# Effects of sequence substitutions in a minibinder against a carboxymuconolactone decarboxylase family protein

The target was a carboxymuconolactone decarboxylase family protein from Gammaproteobacteria.

Target sequence: MLQRIDFVKSHTSAFNTMLQMENYLSDISIGYKLKGLIKIRASMLNECAFCIDMHTSQARAKGESEQRIYALSAWRKSKLFNEEERIALALTEEITLTNPQDLSDQTYQQGLEQFGEKGFVEIIMQITAINAWNRIAIATRMEKSADGE

Starting minibinder sequence: DDDDDDDEEKELEELKKKILKRAEKKGKDAEVVEELLDKLPSDVLFYILDFADDDNIFEVIKNAAEAIK

Predicted structure:
């Protein structure tokens, strides 16, 4: 099956609304490396092939290792992630996968302790944004454009 | 001592170059496109690069620059 609605070409206002969210996220206190892990993990959880390709490519271009990307699917059993990263990944899972369980009190408290209230809200916004992109890409069966073409 | 700042600046310029090349391929004025790109952070440019195609990339850049202040 080919791509459905051409979201970007035919619905530019909706696309730009999502770009305004990315502008906010570009200026948050959470570093790009941690944002990258959040975006890749959420995209894996939602099985968004387009977003996995995009965000793993972006992470690799910024120096993220293949081994850490591979390990994200089993991050709880991996030694490759520090405590800050593990708390962000737990938040990513529990906020993305709201059914049957929502964000646990333990992970909520760990998130507040690790990131403070402002940083925690910024992580919530990053998780929300990537989930929205995942939904858009999946619903419209988006395919990645060729580089520079 | 922050190597991340240097890496981000280089990435931003690489993203701008890629987008500029595509817009010039469609006949757009390089100076106009570059001025619009200078208003946009790298995260936004990265989404534009991956999501827009050659037919709409200039309109996407223009609209994003107007919406993002």
């Amino acid at each position: 099956m080919l791509q459905r609605i051409d979201f970007v070409k035919s619905h530019t206002s909706a696309f730009n609304t999502m770009l305004q969210m990315e502008n906010y996220l570009s200026d948050i206190s959470i570093g790009y490396k941690l944002k990258g892990l959040i975006k890749i993990r959420a995209s894996m959880l939602n099985e968004c092939a387009f977003c996995i390709d995009m965000h793993t490519s972006q992470a690799r271009a910024k120096g993220e290792s293949e081994q850490r990307i591979y390990a994200l699917s089993a991050w709880r059993k991996s030694k490759l992630f520090n405590e800050e990263e593990r708390i962000a990944l737990a938040l990513t899972e529990e906020i993305t996968l709201t059914n049957p369980q929502d964000l646990s009190d333990q992970t909520y408290q760990q998130g507040l302790e690790q990131f403070g209230e402002k940083g925690f809200v910024e992580i919530i916004m990053q998780i929300t944004a990537i989930n929205a992109w995942n939904r858009i890409a999946i619903a419209t069966r988006m395919e990645k454009s060729a580089d520079g073409e | 001592d922050d190597d991340d700042d240097d890496d981000e600046e280089k990435e931003l310029e690489e993203l701008k170059k890629k987008i500029l090349k595509r817009a010039e391929k469609k006949g757009k004025d390089a100076e106009v496109v570059e001025e619009l790109l200078d208003k946009l952070p790298s995260d936004v440019l990265f989404y534009i690069l991956d999501f827009a195609d050659d037919d709409n990339i200039f309109e996407v850049i223009k609209n994003a620059a107007e919406a993002i202040k």

All structures and all effects on binding reported here were computed; none was measured in the laboratory.

## 1. V44N and A52Q

The first step changed two binder residues in the starting design. V44, in helix 3, packed against target residues L19, E22 and N23. A52, in the loop after that helix, made only slight contact with target V8 and S145. V44N put a polar amide in place of a small nonpolar side chain, and A52Q put a longer polar side chain in place of a methyl group.

The pair scored below the starting design, which therefore remained the best design so far. Neither new side chain could be placed reliably, so the new contacts are unknown. The polar N44 probably suited target L19 less well than valine did, but the share of A52Q in the loss could not be separated.

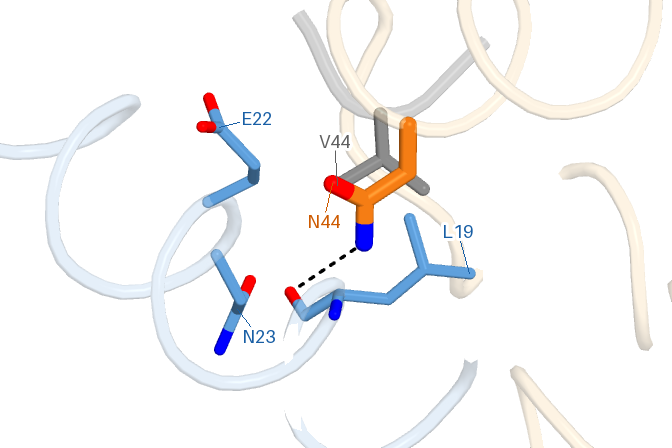
Close-up of V44N, with the old side chain in gray, the new one in orange and target residues L19, E22 and N23 in blue. Each close-up shows one of several predicted models, with close polar atoms joined by dashes; only those that persist from model to model count as bonds in the text.

## 2. R22N and Y47G

This step again started from the original sequence. R22, in helix 1 of the binder, only grazed target G148. Y47, in helix 3, was far more engaged: it packed against target E22, M54, H55 and W133 and hydrogen-bonded to H55 and W133. R22N shortened the side chain and removed its charge, while Y47G removed the side chain altogether.

Together, the substitutions were predicted to destabilize the complex, and the starting design was kept. No dependable pose was available for either new residue. Glycine has no side chain with which to replace the ring and hydroxyl of Y47, which is a likely source of the loss, although R22N was changed at the same time.

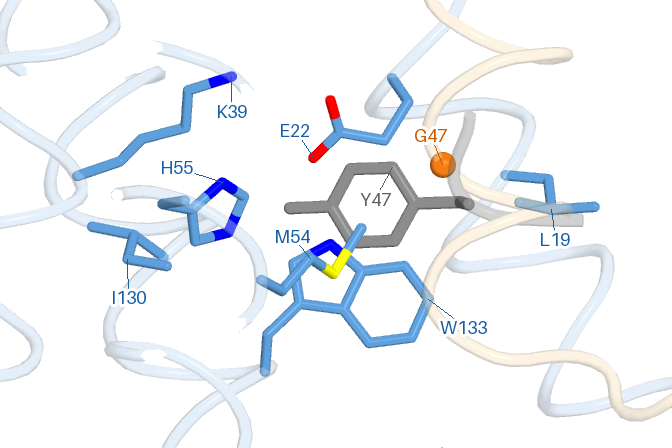
Close-up of Y47G, laid onto the earlier design's pose, with target residues L19, E22, K39, M54, H55, I130 and W133.

## 3. V44T

V44 was next changed alone. Threonine is close to valine in size but carries a hydroxyl, so this substitution mainly tested polarity at the position facing target L19, E22 and N23.

Predicted binding was reduced, and the best design so far did not change. The position of T44 was uncertain, leaving its contacts unresolved. Because the two side chains are so similar in size, the added polarity near target L19 is the likelier cause.

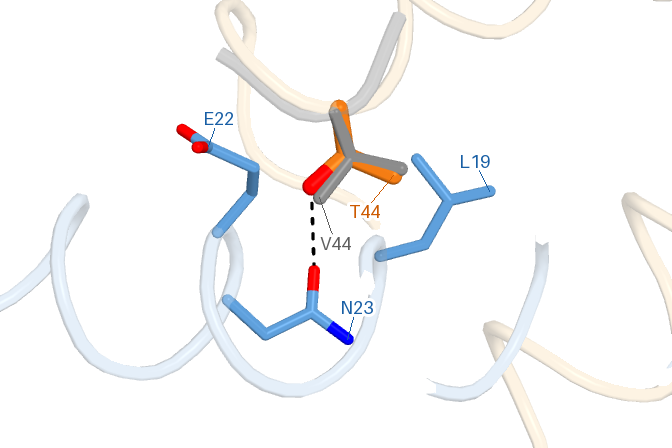
Close-up of V44T with target residues L19, E22 and N23.

## 4. D43F and F51L

Two helix 3 residues of the binder were substituted here. D43 formed a salt bridge with target K35 and packed against target S26, although it also lay near the like-charged E22. F51 sat among target V8, F15, F50, M54, W133 and M142. D43F exchanged an acid for an aromatic ring; F51L exchanged an aromatic ring for a smaller aliphatic side chain.

The double variant underperformed the starting design in silico and was not carried forward. Its new contacts could not be assigned with confidence. Phenylalanine has no charge with which to keep the salt bridge to target K35, which may have contributed, but the effect of F51L remained entangled with it.

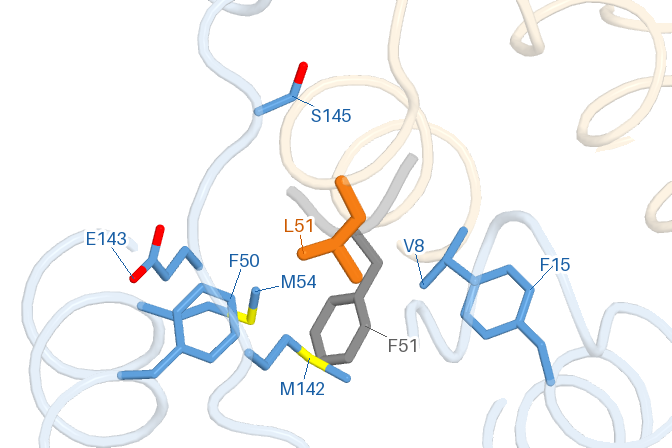
Close-up of F51L with target residues V8, F15, F50, M54, M142, E143 and S145.

## 5. D43P

D43 was then replaced alone, by proline. The residue at stake was the same acid, with its salt bridge to target K35, its packing on target S26 and its like-charged neighbor E22.

The predicted effect was negative, and the starting design stayed in place. P43 had no trustworthy modelled position. Proline, like phenylalanine, is uncharged and cannot form the salt bridge, so losing the acid is a plausible reason for the poorer result.

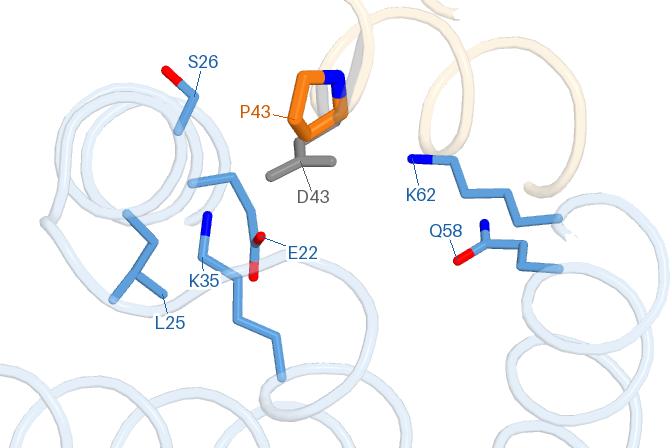
Close-up of D43P with target residues E22, L25, S26, K35, Q58 and K62.

## 6. V44N and F46S

This step combined V44N with a substitution two residues further along helix 3. F46 packed against target M54 and Q58, and F46S replaced its ring with a small polar side chain. V44 still contacted target L19, E22 and N23.

The combination scored below the best design so far, which was again the starting sequence. The model did not settle on a reliable arrangement for either residue. Serine is too small to cover the surface that phenylalanine covered, which may have added to the cost of a polar residue at 44; the two effects were not isolated.

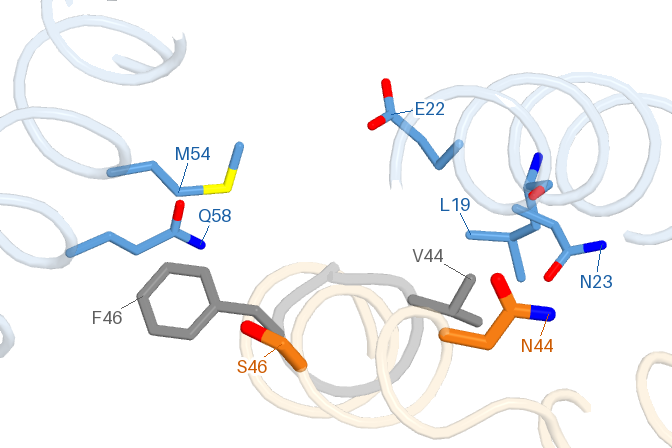
Close-up of V44N and F46S with target residues L19, E22, N23, M54 and Q58.

## 7. F46Y and F51Y

Both phenylalanines of helix 3 were changed to tyrosine, which kept the rings and added a hydroxyl to each. F46 packed against target M54 and Q58. F51 packed against target V8, F15, F50, M54, W133 and M142.

The pair outperformed the starting design in silico and became the best design so far. Y51 retained all six target contacts of F51. Y46 kept target Q58, gained K62 and lost M54. A ring with a polar hydroxyl may suit the polar Q58 and K62 better than phenylalanine did, although the gain cannot be assigned to either substitution alone.

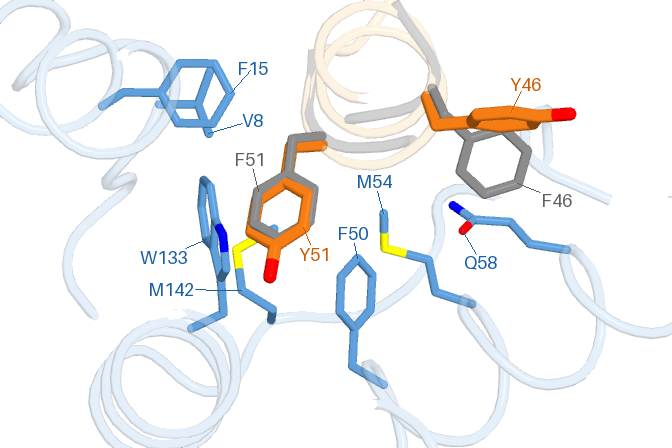
Close-up of F46Y and F51Y with target residues V8, F15, F50, M54, Q58, W133 and M142.

## 8. Y47L and N63Y

Starting now from the design with Y46 and Y51, this step changed one residue in helix 3 and one in helix 4. Y47 packed against target L19, E22, M54, H55 and W133, with hydrogen bonds to H55 and W133. N63 packed against target T12. Y47L removed an aromatic ring and its hydroxyl; N63Y introduced both.

Predicted binding was greatly reduced, so the Y46/Y51 design was retained. The placements of L47 and Y63 were too uncertain to interpret. Leucine cannot make the side-chain hydrogen bonds of Y47, a probable part of the loss, but N63Y may also have contributed.

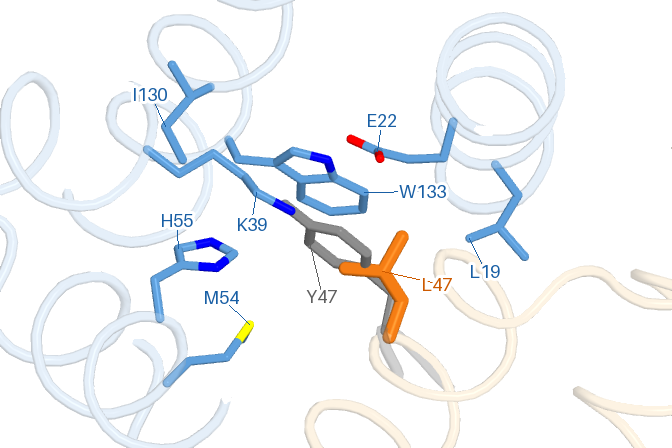
Close-up of Y47L with target residues L19, E22, K39, M54, H55, I130 and W133.

## 9. Y47R

Y47 was next substituted alone. Arginine is long and can form hydrogen bonds, but it is positively charged and lacks the aromatic ring that lay against target L19, E22, M54, H55 and W133.

The variant scored far below the best design so far and was dropped. R47 could not be positioned with confidence. The result suggests that hydrogen-bonding capacity alone does not replace the tyrosine ring at this site.

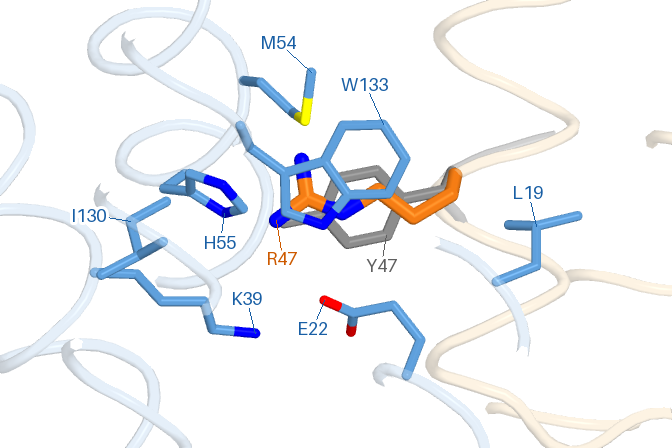
Close-up of Y47R with target residues L19, E22, K39, M54, H55, I130 and W133.

## 10. Y46R and I68V

Y46, now packed against target Q58 and K62, was changed to arginine. In the same step I68, a helix 4 residue touching target L19 and N23, was changed to valine, which is nonpolar but smaller.

Together they were predicted to destabilize the complex strongly, and the Y46/Y51 design was kept. The new contacts were not resolved. Arginine would bring a positive charge towards target K62, a likely source of repulsion, though the contribution of I68V is unknown.

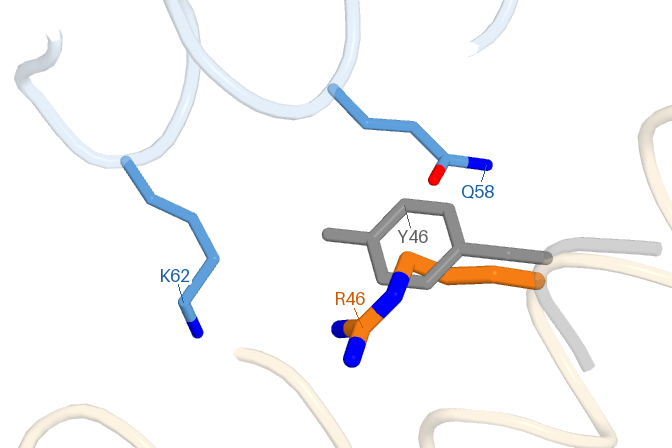
Close-up of Y46R with target residues Q58 and K62.

## 11. A64T

A64, in helix 4 of the binder, made only light contact with target N16 and L19. A64T added a hydroxyl and a little bulk.

Predicted binding was reduced, and the substitution was not carried forward. Yet T64 hydrogen-bonded to target N16 and packed against L19. Elsewhere, binder D55 gained a salt bridge with target K9, and N56 gained a hydrogen bond to the backbone of V8, while I68 lost its contact with L19. These mostly favorable changes do not explain the poorer result.

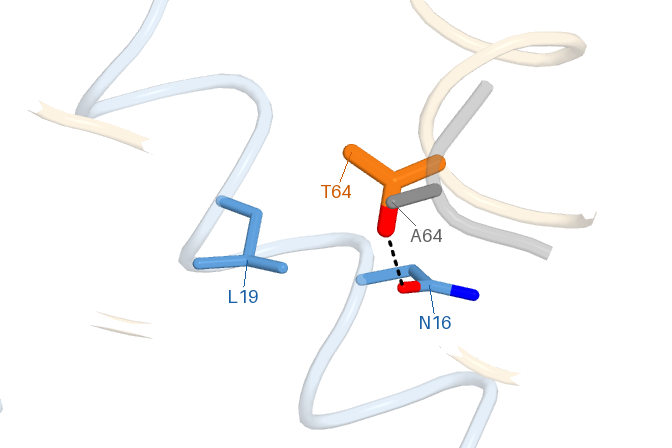
Close-up of A64T with target residues N16 and L19.

## 12. P41Q and N63Y

P41, in the loop before helix 3, packed against target N23 and S26. P41Q replaced it with a longer, polar side chain. N63Y was introduced again, at the helix 4 position that contacted target T12.

The pair scored far below the best design so far, which remained the Y46/Y51 version. No firm pose emerged for Q41 or Y63. The contacts therefore offer no explanation, and the loss cannot be divided between the two positions.

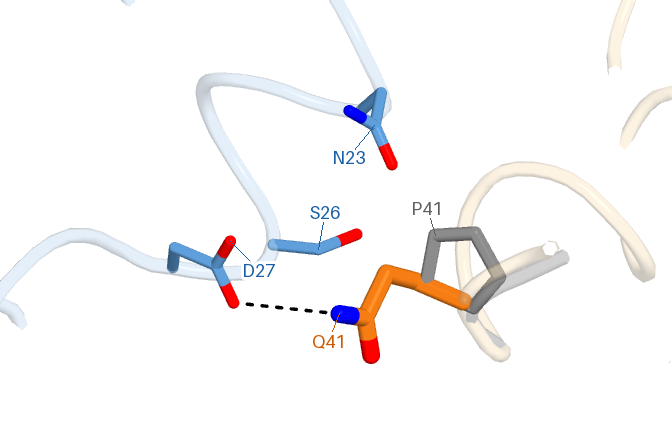
Close-up of P41Q with target residues N23, S26 and D27.

## 13. D50N and Y51M

Two neighboring helix 3 residues were changed. D50 packed against target M54, and D50N kept its approximate size while removing the charge. Y51 packed against target V8, F15, F50, M54, W133 and M142; Y51M replaced the ring with a flexible, largely nonpolar chain.

The predicted effect was positive, and both substitutions were carried forward. N50 still packed against target M54. M51 kept F15, F50, W133 and M142 but lost V8 and M54. Nearby, Y46 gained packing on M54 and side-chain hydrogen bonds to the backbone of M54 and Q58, while losing K62; D43 lost its packing on S26. The new bonds of Y46 may account for part of the gain, but the substitutions were not tested separately.

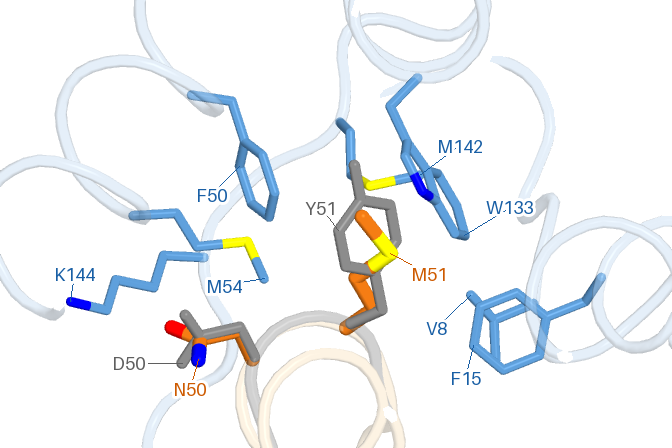
Close-up of D50N and Y51M with target residues V8, F15, F50, M54, W133, M142 and K144.

## 14. K25L and D53Y

K25, in helix 1, had no steady contact with the target. D53, in the loop after helix 3, lay near the like-charged target D6. K25L made the first position nonpolar, and D53Y replaced an acid with a large aromatic side chain.

The double variant underperformed the best design so far, so K25 and D53 were kept. L25 still made no steady contact, whereas Y53 hydrogen-bonded to the backbone of target E143. Removing a like charge and gaining a hydrogen bond would be expected to help, so the contacts leave this result unexplained.

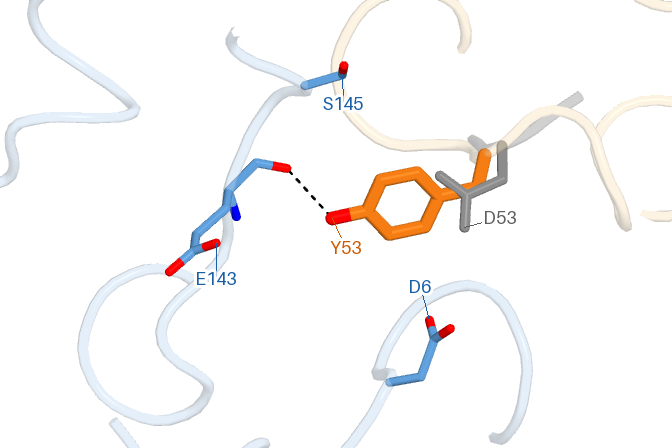
Close-up of D53Y with target residues D6, E143 and S145.

## 15. I48L and N63Y

I48, in helix 3, packed against target L19; I48L altered the shape of the side chain but not its nonpolar character. N63Y was again its partner, replacing the asparagine that touched target T12.

Predicted binding fell sharply, and the best design so far was unchanged. L48 kept its contact with target L19. Y63 packed against N16 instead of T12, and I68 lost both L19 and Q20. The much larger side chain at 63 may have disturbed helix 4 packing, although I48L was present too.

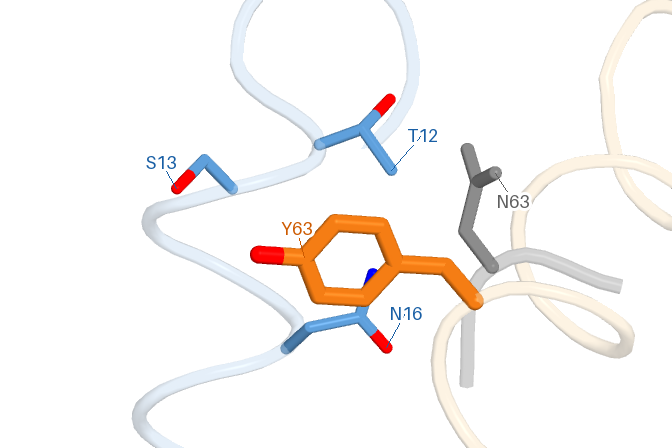
Close-up of N63Y with target residues T12, S13 and N16.

## 16. D7V

D7, in helix 1 of the binder, made only a slight contact with target Y32. D7V replaced its charged side chain with a compact nonpolar one, and nothing else was changed.

The variant scored above the best design so far and replaced it. V7 packed against target Y32 and K62. In addition, D4 gained a hydrogen bond to Y32, I48 gained packing on F15, and the salt bridge of D43 moved from K35 to K39. A nonpolar side chain probably suits the aromatic Y32 better than an acid does.

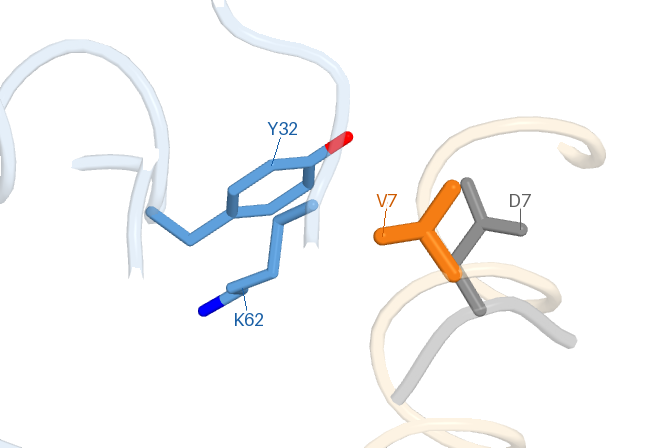
Close-up of D7V with target residues Y32 and K62.

## Final design

The D7V variant was the overall best, and it was predicted to be far better than the starting design. It differed from the start by D7V, F46Y, D50N and F51M.

Final minibinder sequence: DDDDDDVEEKELEELKKKILKRAEKKGKDAEVVEELLDKLPSDVLYYILNMADDDNIFEVIKNAAEAIK

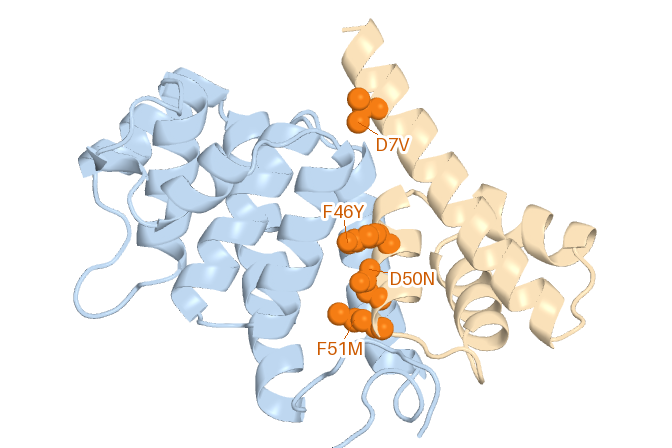
The whole final complex, with the target in pale blue, the binder in pale orange and the side chains that differ from the start shown as orange spheres.

## What this target wants from a binder

The predictions favor a helix 3 that carries most of the interface. Position 47 is its clearest requirement: tyrosine packed and hydrogen-bonded among target H55, W133 and their neighbors, and glycine, leucine and arginine all scored lower, with arginine tested alone. Position 44 favors nonpolar valine against target L19, since threonine alone was unfavorable and asparagine fared poorly in both combinations. Position 43 favors an acid that can pair with target K35 or K39; proline alone lowered the score, as did phenylalanine in a pair.

Position 46 appears to favor tyrosine near target M54 and Q58, while serine and arginine are best avoided, though every test there was paired. Position 51 needs a side chain that fills the largely nonpolar surroundings of target F15, F50, W133 and M142. Tyrosine and then methionine appeared in improved pairs, whereas leucine appeared in a weaker one.

In helix 1, a small nonpolar residue at position 7 is favored against target Y32. In helix 4, the predictions favor keeping A64, and they advise caution with tyrosine at 63: all three combinations containing it scored far lower, but it was never tested alone. Finally, added contacts are not a sufficient guide, because A64T and the pair containing D53Y both gained hydrogen bonds and still scored lower.